Target, ribonuclease VapC from Pseudomonadota: MRNILVDTGAIVALIRERDSAHERVVALFASLRGTDQLITTWPVVTECAFVLELHRTAFFDWLLESRVEVVDFDLQAVRSMLEWMKGYRDRQIDFADATLVWLAAARNTDLIVTTDYRDFRTYRLPNRRAFHLLLPEA

Starting binder: SSRELIRIIERKDPELYATLRRLTRRFAETGDFSEYAEFLRRRGYTERAIRLVRELVKGAKNRGEIERAAAKVAVLLRQFRRRAQ

All structures and outcomes here came from computational predictions, not experiments.

## Trial 1: Ser2 to Lys

Ser2, in the binder's first helix, only grazed the target's Glu23. Predicted binding was essentially unaffected by changing it to Lys, so the starting design remained the reference. The longer side chain rested against Glu23 but formed no salt bridge, which may explain why it added so little.

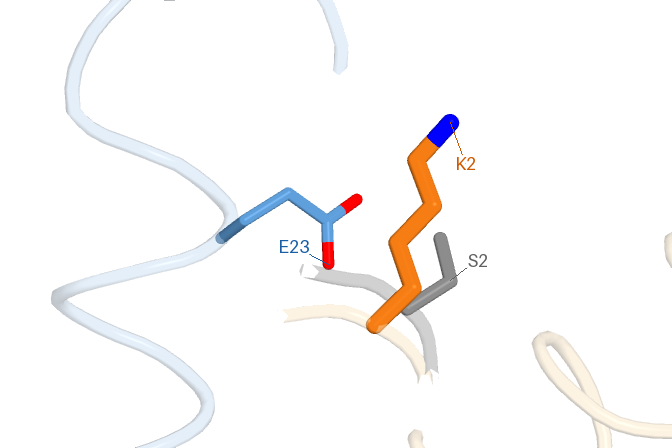
Ser2 to Lys beside the target's Glu23, with the old side chain gray, the new one orange and target residues blue. Throughout, dashed lines are the polar contacts of just the one model drawn; the text follows the consensus of the predictions, so the two can differ.

## Trial 2: Gln79 to Lys, Arg81 to Ile

Near the binder's C-terminus, Gln79 made a backbone hydrogen bond with the target's Arg67, while Arg81 bonded to the backbone of target residues Leu64 to Ser66. The outcome was a large predicted loss of binding. The variant could not be docked reliably. Ile has no side-chain hydrogen-bond donors, a plausible cost, but either substitution could have been responsible.

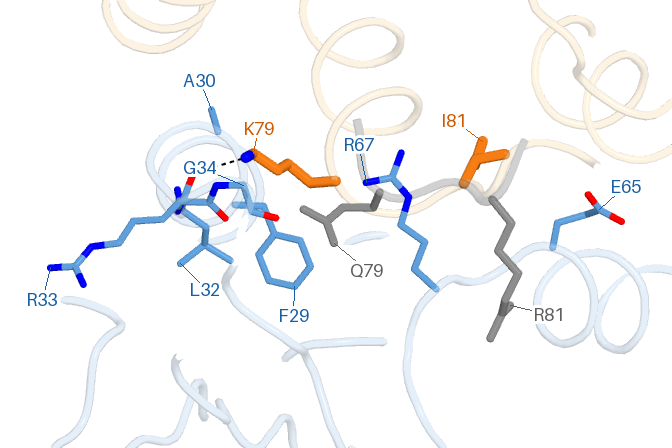
Gln79 to Lys and Arg81 to Ile, with target residues including Glu65 and Arg67.

## Trial 3: Val75 to Phe

Val75, in the binder's fifth helix, nestled against the target's Val26, Phe29 and Ala30. Changing it to Phe severely impaired modelled binding, leaving no trustworthy placement. The ring was probably too bulky for a spot that a small branched side chain already filled.

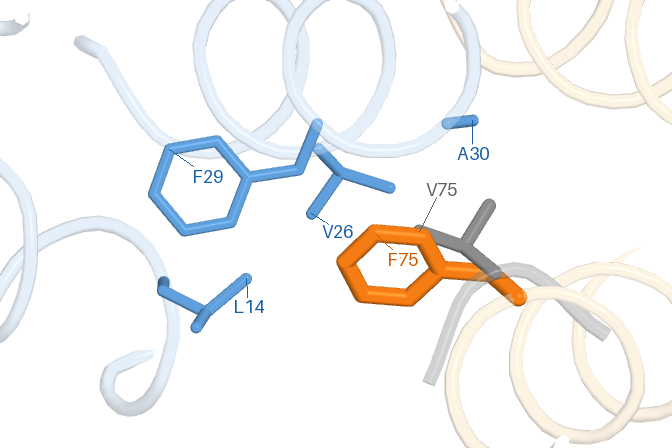
Val75 to Phe among the target's Leu14, Val26, Phe29 and Ala30.

## Trial 4: Thr46 to Lys

The binder's loop residue Thr46 touched the target's Glu65 and hydrogen-bonded to it. With Lys there, predicted binding was far worse than the reference's, and the arrangement of the complex was uncertain. Opposite charge alone was apparently no replacement for a short, well-placed hydroxyl.

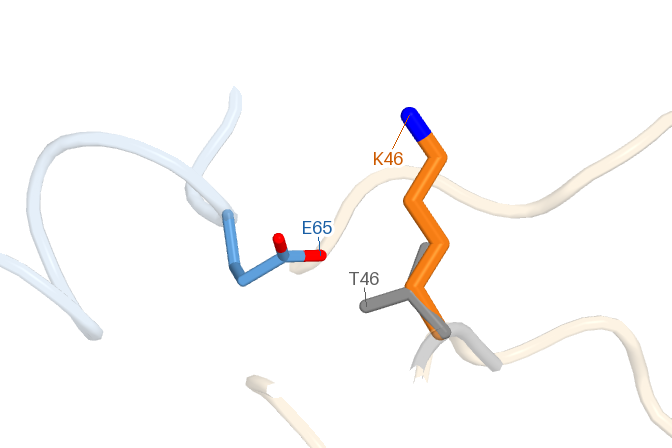
Thr46 to Lys beside the target's Glu65.

## Trial 5: Arg51 to Lys

Arg51, in the binder's fourth helix, formed a salt bridge with the target's Asp61. Modelling suggested that the binder gained affinity with Lys, and this variant became the reference. The salt bridge survived. Elsewhere, binder Phe80 exchanged the target's Ser66 for Trp62, and binder Leu76 lost touch with the target's Leu14. The new aromatic contact may have helped, though these shifts did not clearly explain the gain.

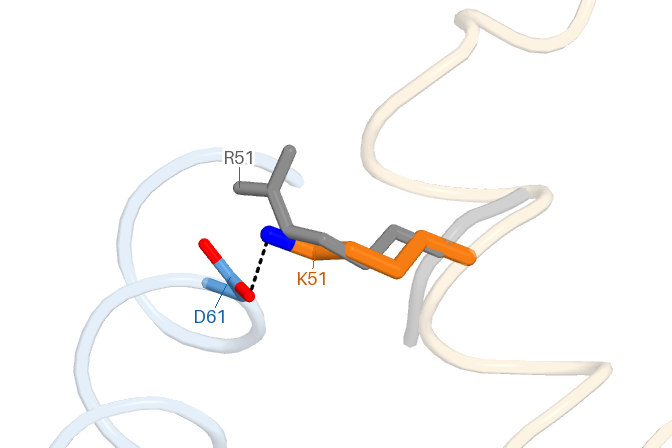
Arg51 to Lys beside the target's Asp61.

## Trial 6: Phe80 to Tyr

Phe80, in the loop after the binder's fifth helix, lay against the target's Trp62 and Glu65. Predicted binding was sharply diminished by substituting Tyr, and no dependable complex emerged. Since Tyr adds only a hydroxyl, the site seemed to have little tolerance for extra length or polarity at the ring's tip.

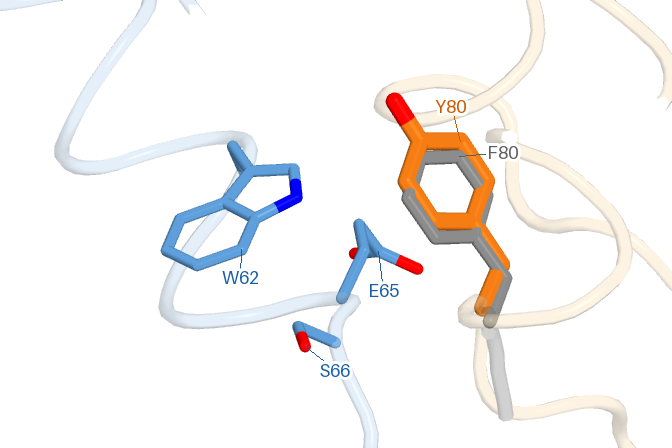
Phe80 to Tyr near the target's Trp62, Glu65 and Ser66.

## Trial 7: Leu52 to Phe, Val75 to Thr

Leu52, in the binder's fourth helix, touched the target's Ala58 and Asp61, while Val75 met the target's Val26, Phe29 and Ala30. The result was a predicted gain in binding, and both substitutions entered the reference.

Phe52 kept Ala58 and traded Asp61 for Trp62, a natural partner for an aromatic ring. Thr75, shaped much like Val, kept the same neighbors. Binder residues Ile8, Lys12 and Leu76 also picked up contacts with the target's Ala27, Leu32 and Leu14, respectively. Neither substitution was tested alone, so the credit belonged to the pair.

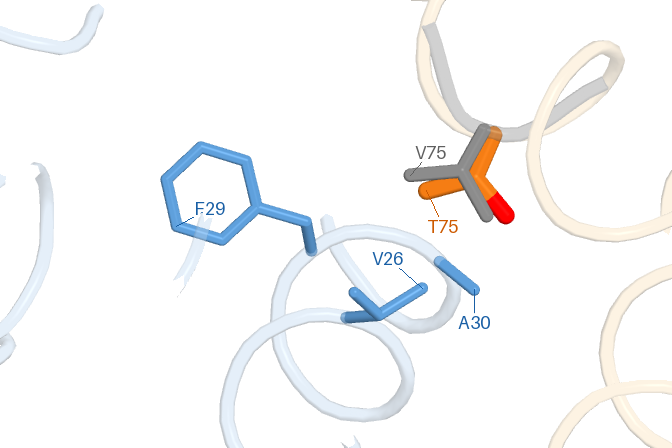
Val75 to Thr against the target's Val26, Phe29 and Ala30.

## Trial 8: Lys51 to Trp, Phe80 to Ile

The binder's Lys51 paired with the target's Asp61, and Phe80 contacted the target's Trp62 and Glu65, with a backbone bond to Arg67. Replacing both severely impaired predicted binding, and the model could not settle on a placement. Trp cannot form the salt bridge and Ile lacks the flat ring, so both may have contributed.

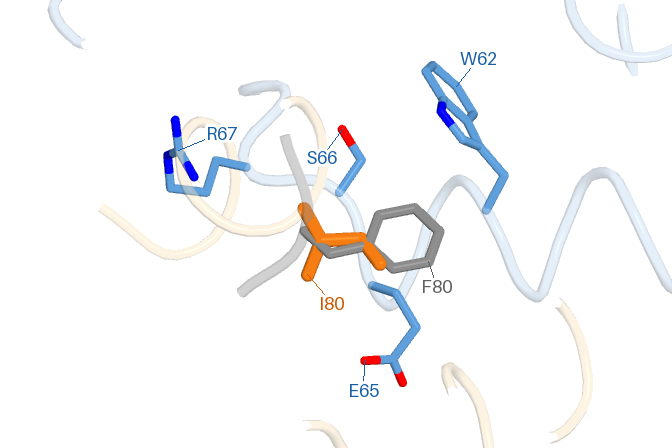
Phe80 to Ile, laid onto the earlier pose near the target's Trp62, Glu65, Ser66 and Arg67.

## Trial 9: Arg81 to Tyr

The binder's Arg81 hydrogen-bonded to the backbone of the target's Glu65 and Ser66 and lay along Ser66 and Arg67. With Tyr, computed binding fell far below the reference's. The ring moved against the target's Trp62 and Glu65. Binder Gln79 found new backbone partners, but binder Lys12, Arg48 and Ala49 each lost a contact. As in trial 2, removing Arg may have released the tail from the target's loop.

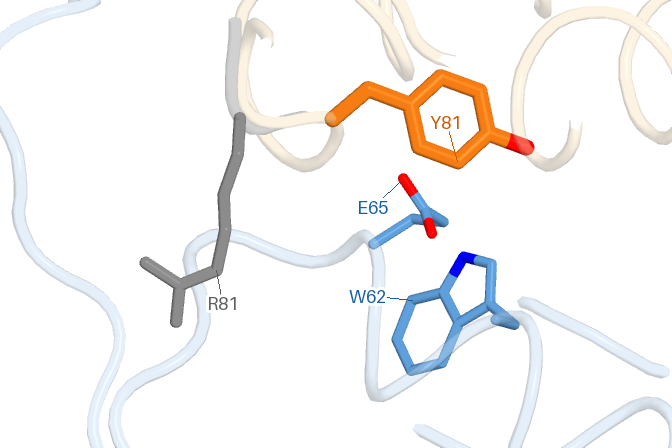
Arg81 to Tyr near the target's Trp62 and Glu65, with the old binder laid onto the new pose.

## Trial 10: Ala49 to Asn, Phe52 to Glu

In the binder's fourth helix, Ala49 touched the target's Glu65, and Phe52 touched the target's Ala58 and Trp62. Modelling suggested that the double variant lost much of its affinity, and its position on the target was unresolved. Glu would bring negative charge near the target's Asp61, and Asn might crowd Glu65, but the effects could not be separated.

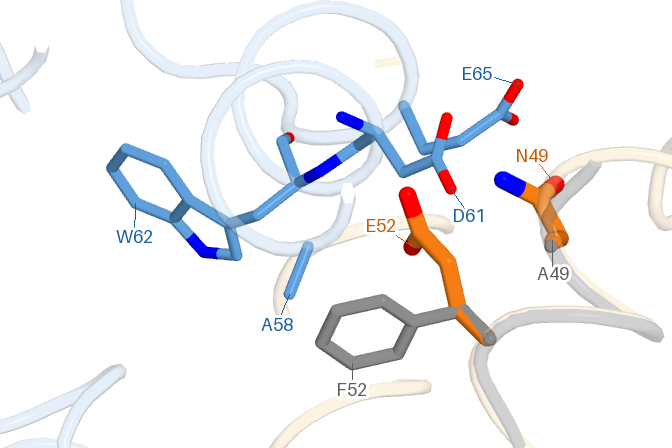
Phe52 to Glu and Ala49 to Asn, laid onto the earlier pose near the target's Ala58, Asp61, Trp62 and Glu65.

## Trial 11: Phe80 to Met

Met replaced the binder's Phe80, which contacted the target's Trp62, Glu65 and Arg67. Predicted binding was greatly diminished. Met80 retained only Glu65, suggesting that hydrophobicity was not enough. Together with the Tyr result, this pointed to a preference for a flat, unsubstituted ring.

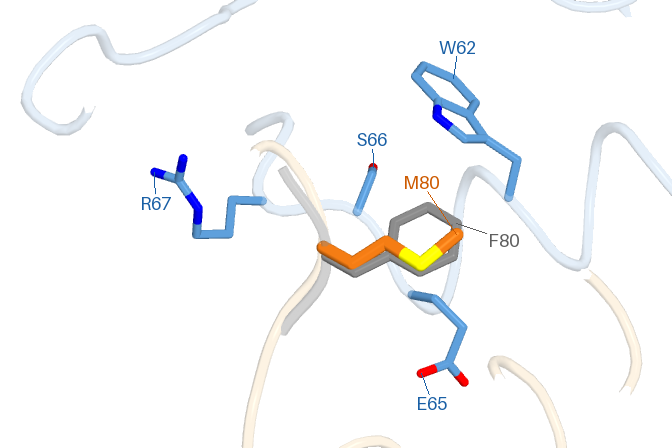
Phe80 to Met near the target's Trp62, Glu65, Ser66 and Arg67.

## Trial 12: Leu76 to Phe, Phe80 to Asn

Leu76, in the binder's fifth helix, touched the target's Leu14, while Phe80 sat against the target's Trp62 and Glu65. The outcome was a large loss of predicted binding. Phe76 left Leu14 for Trp62 and Glu65, Asn80 hydrogen-bonded to Glu65, and binder Lys12 lost its bonds to the target's backbone. Supplying a ring from another position apparently could not reproduce the original fit.

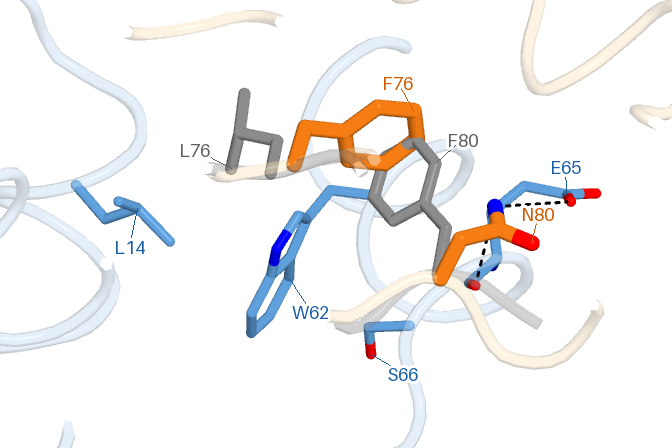
Phe80 to Asn and Leu76 to Phe near the target's Leu14, Trp62, Glu65 and Ser66.

## Trial 13: Glu55 to Phe

Glu55, in the binder's fourth helix, had no consistent contact with the target. Changing it to Phe impaired modelled binding. The ring reached the target's His55 and Ala58, and binder Phe52 gained the target's Ile15. However, contacts shifted along the binder's first helix, where Ile8 lost the target's Ala27 and Lys12 lost Ser31. The added bulk may have nudged the binder out of its preferred seating.

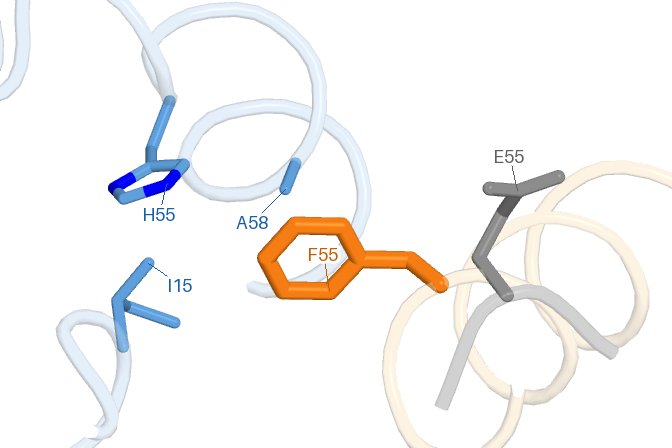
Glu55 to Phe near the target's Ile15, His55 and Ala58.

## Trial 14: Lys58 to Arg

Lys58, also in the binder's fourth helix, made no lasting target contact. With Arg, predicted binding was about equal to the reference's, and the substitution was not kept. Arg stayed clear of the target too, as expected for a like-for-like swap outside the interface.

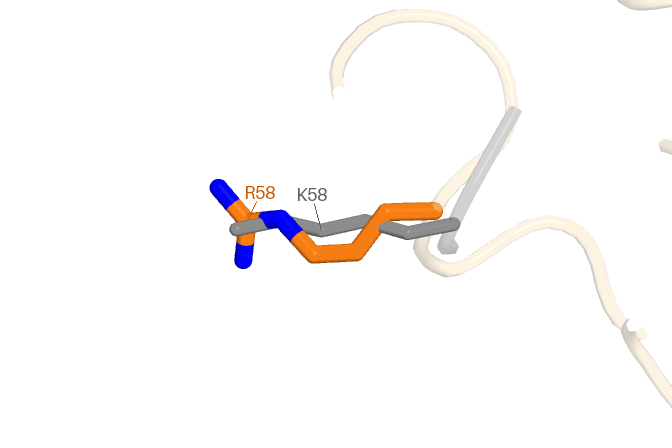
Lys58 to Arg, with no target residue close enough to be drawn.

## Trial 15: Gly59 to Ser, Arg68 to Tyr

The binder's loop residue Gly59 had no regular target partner, and Arg68, in its fifth helix, only brushed the target's Glu17, His22 and Glu23. Modelling suggested that the binder gained affinity, and both substitutions joined the reference. Ser59 still made no steady contact, and Tyr68 merely skimmed His22 and Glu23. The contacts did not explain the gain or reveal which substitution mattered.

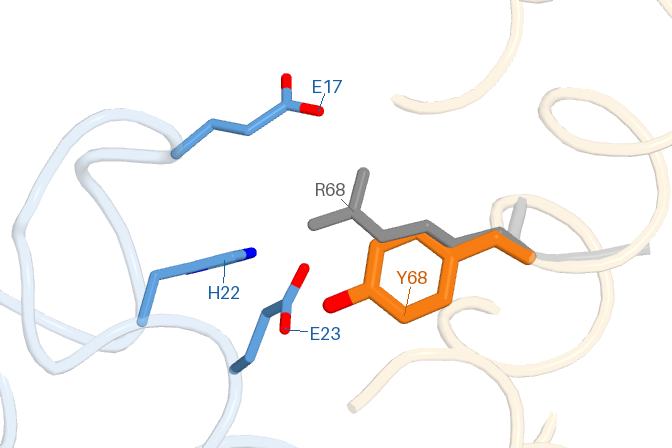
Arg68 to Tyr near the target's Glu17, His22 and Glu23.

## Trial 16: Leu5 to Asn

Leu5, in the binder's first helix, rested on the target's Val26. Predicted binding was largely unaffected by substituting Asn, so Leu stayed. Asn5 touched the target's Val26 and Ala27, and binder Ser2, Glu4 and Ile8 gained contacts nearby. These may have offset the lost hydrophobicity.

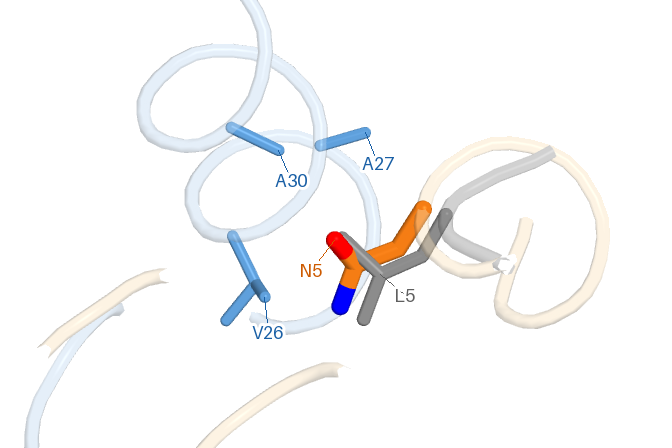
Leu5 to Asn near the target's Val26, Ala27 and Ala30.

## Trial 17: Lys51 to Asn, Phe52 to Trp

The binder's Lys51 formed the salt bridge to the target's Asp61, and Phe52 contacted the target's Ala58 and Trp62. The outcome was a predicted loss of binding. Asn51 no longer engaged the target, and Trp52 kept only Trp62. The missing charge, the larger ring or both could have been the cause.

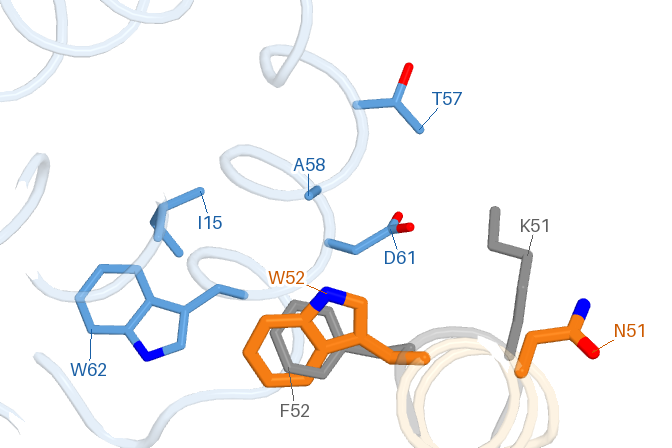
Phe52 to Trp and Lys51 to Asn, with target residues including Ala58, Asp61 and Trp62.

## Trial 18: Leu76 to Gln, Phe80 to Leu

The binder's Leu76 touched the target's Leu14, and Phe80 touched the target's Trp62, Glu65 and Ser66. Changing both severely impaired predicted binding. Gln76 left Leu14 and hydrogen-bonded to Trp62, while Leu80 kept only Glu65, as Met had. One new polar bond probably could not repay the lost nonpolar contacts.

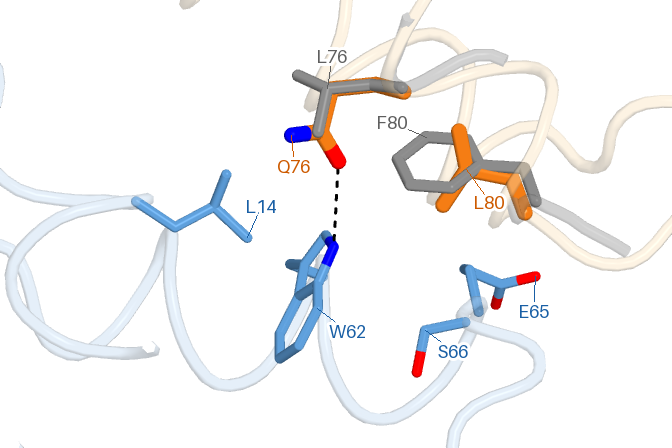
Phe80 to Leu and Leu76 to Gln near the target's Leu14, Trp62, Glu65 and Ser66.

## What the predictions favored

The best design came from trial 15 and carried Arg51 to Lys, Leu52 to Phe, Gly59 to Ser, Arg68 to Tyr and Val75 to Thr. It was predicted to bind far better than the start, with a confidently modelled interface.

Final binder: SSRELIRIIERKDPELYATLRRLTRRFAETGDFSEYAEFLRRRGYTERAIKFVRELVKSAKNRGEIEYAAAKVATLLRQFRRRAQ

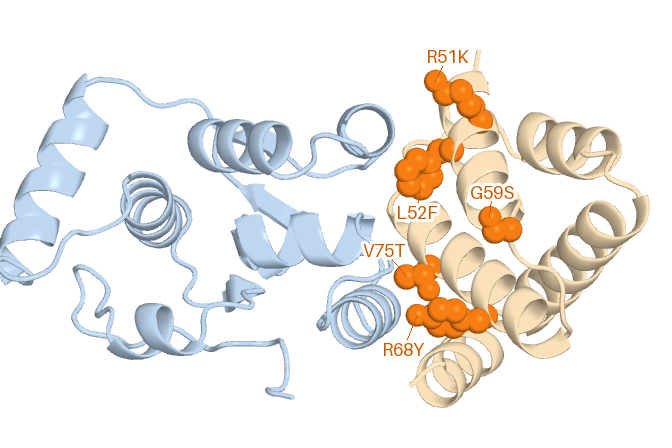
The final complex, with the target pale blue, the binder pale orange and side chains that differ from the start as orange spheres.

The predictions favored nonpolar contact with the target's Trp62, supplied by Phe at binder positions 52 and 80. Around it, they favored polar partners for the target's acids: Lys51 for Asp61, Thr46 for Glu65, and the untested Arg48 for both. Binder residues 78, 79 and 81 held the target's backbone, with Arg preferred at 81.

On the target's other contacted helices, the predictions favored a small branched residue at binder position 75, against Phe29 and Ala30, and Leu76 against Leu14, although position 76 was only varied alongside 80. Binder Ile8, Ile9, Lys12 and Lys72 also supported this side but were never varied. Positions 2, 5 and 58 tolerated the substitutions tried.

The predictions argued against replacing Phe80 or Arg81, putting Phe at 55 or 75, or putting Lys at 46. Paired substitutions also cautioned against removing the positive charge at 51 or introducing an acid at 52.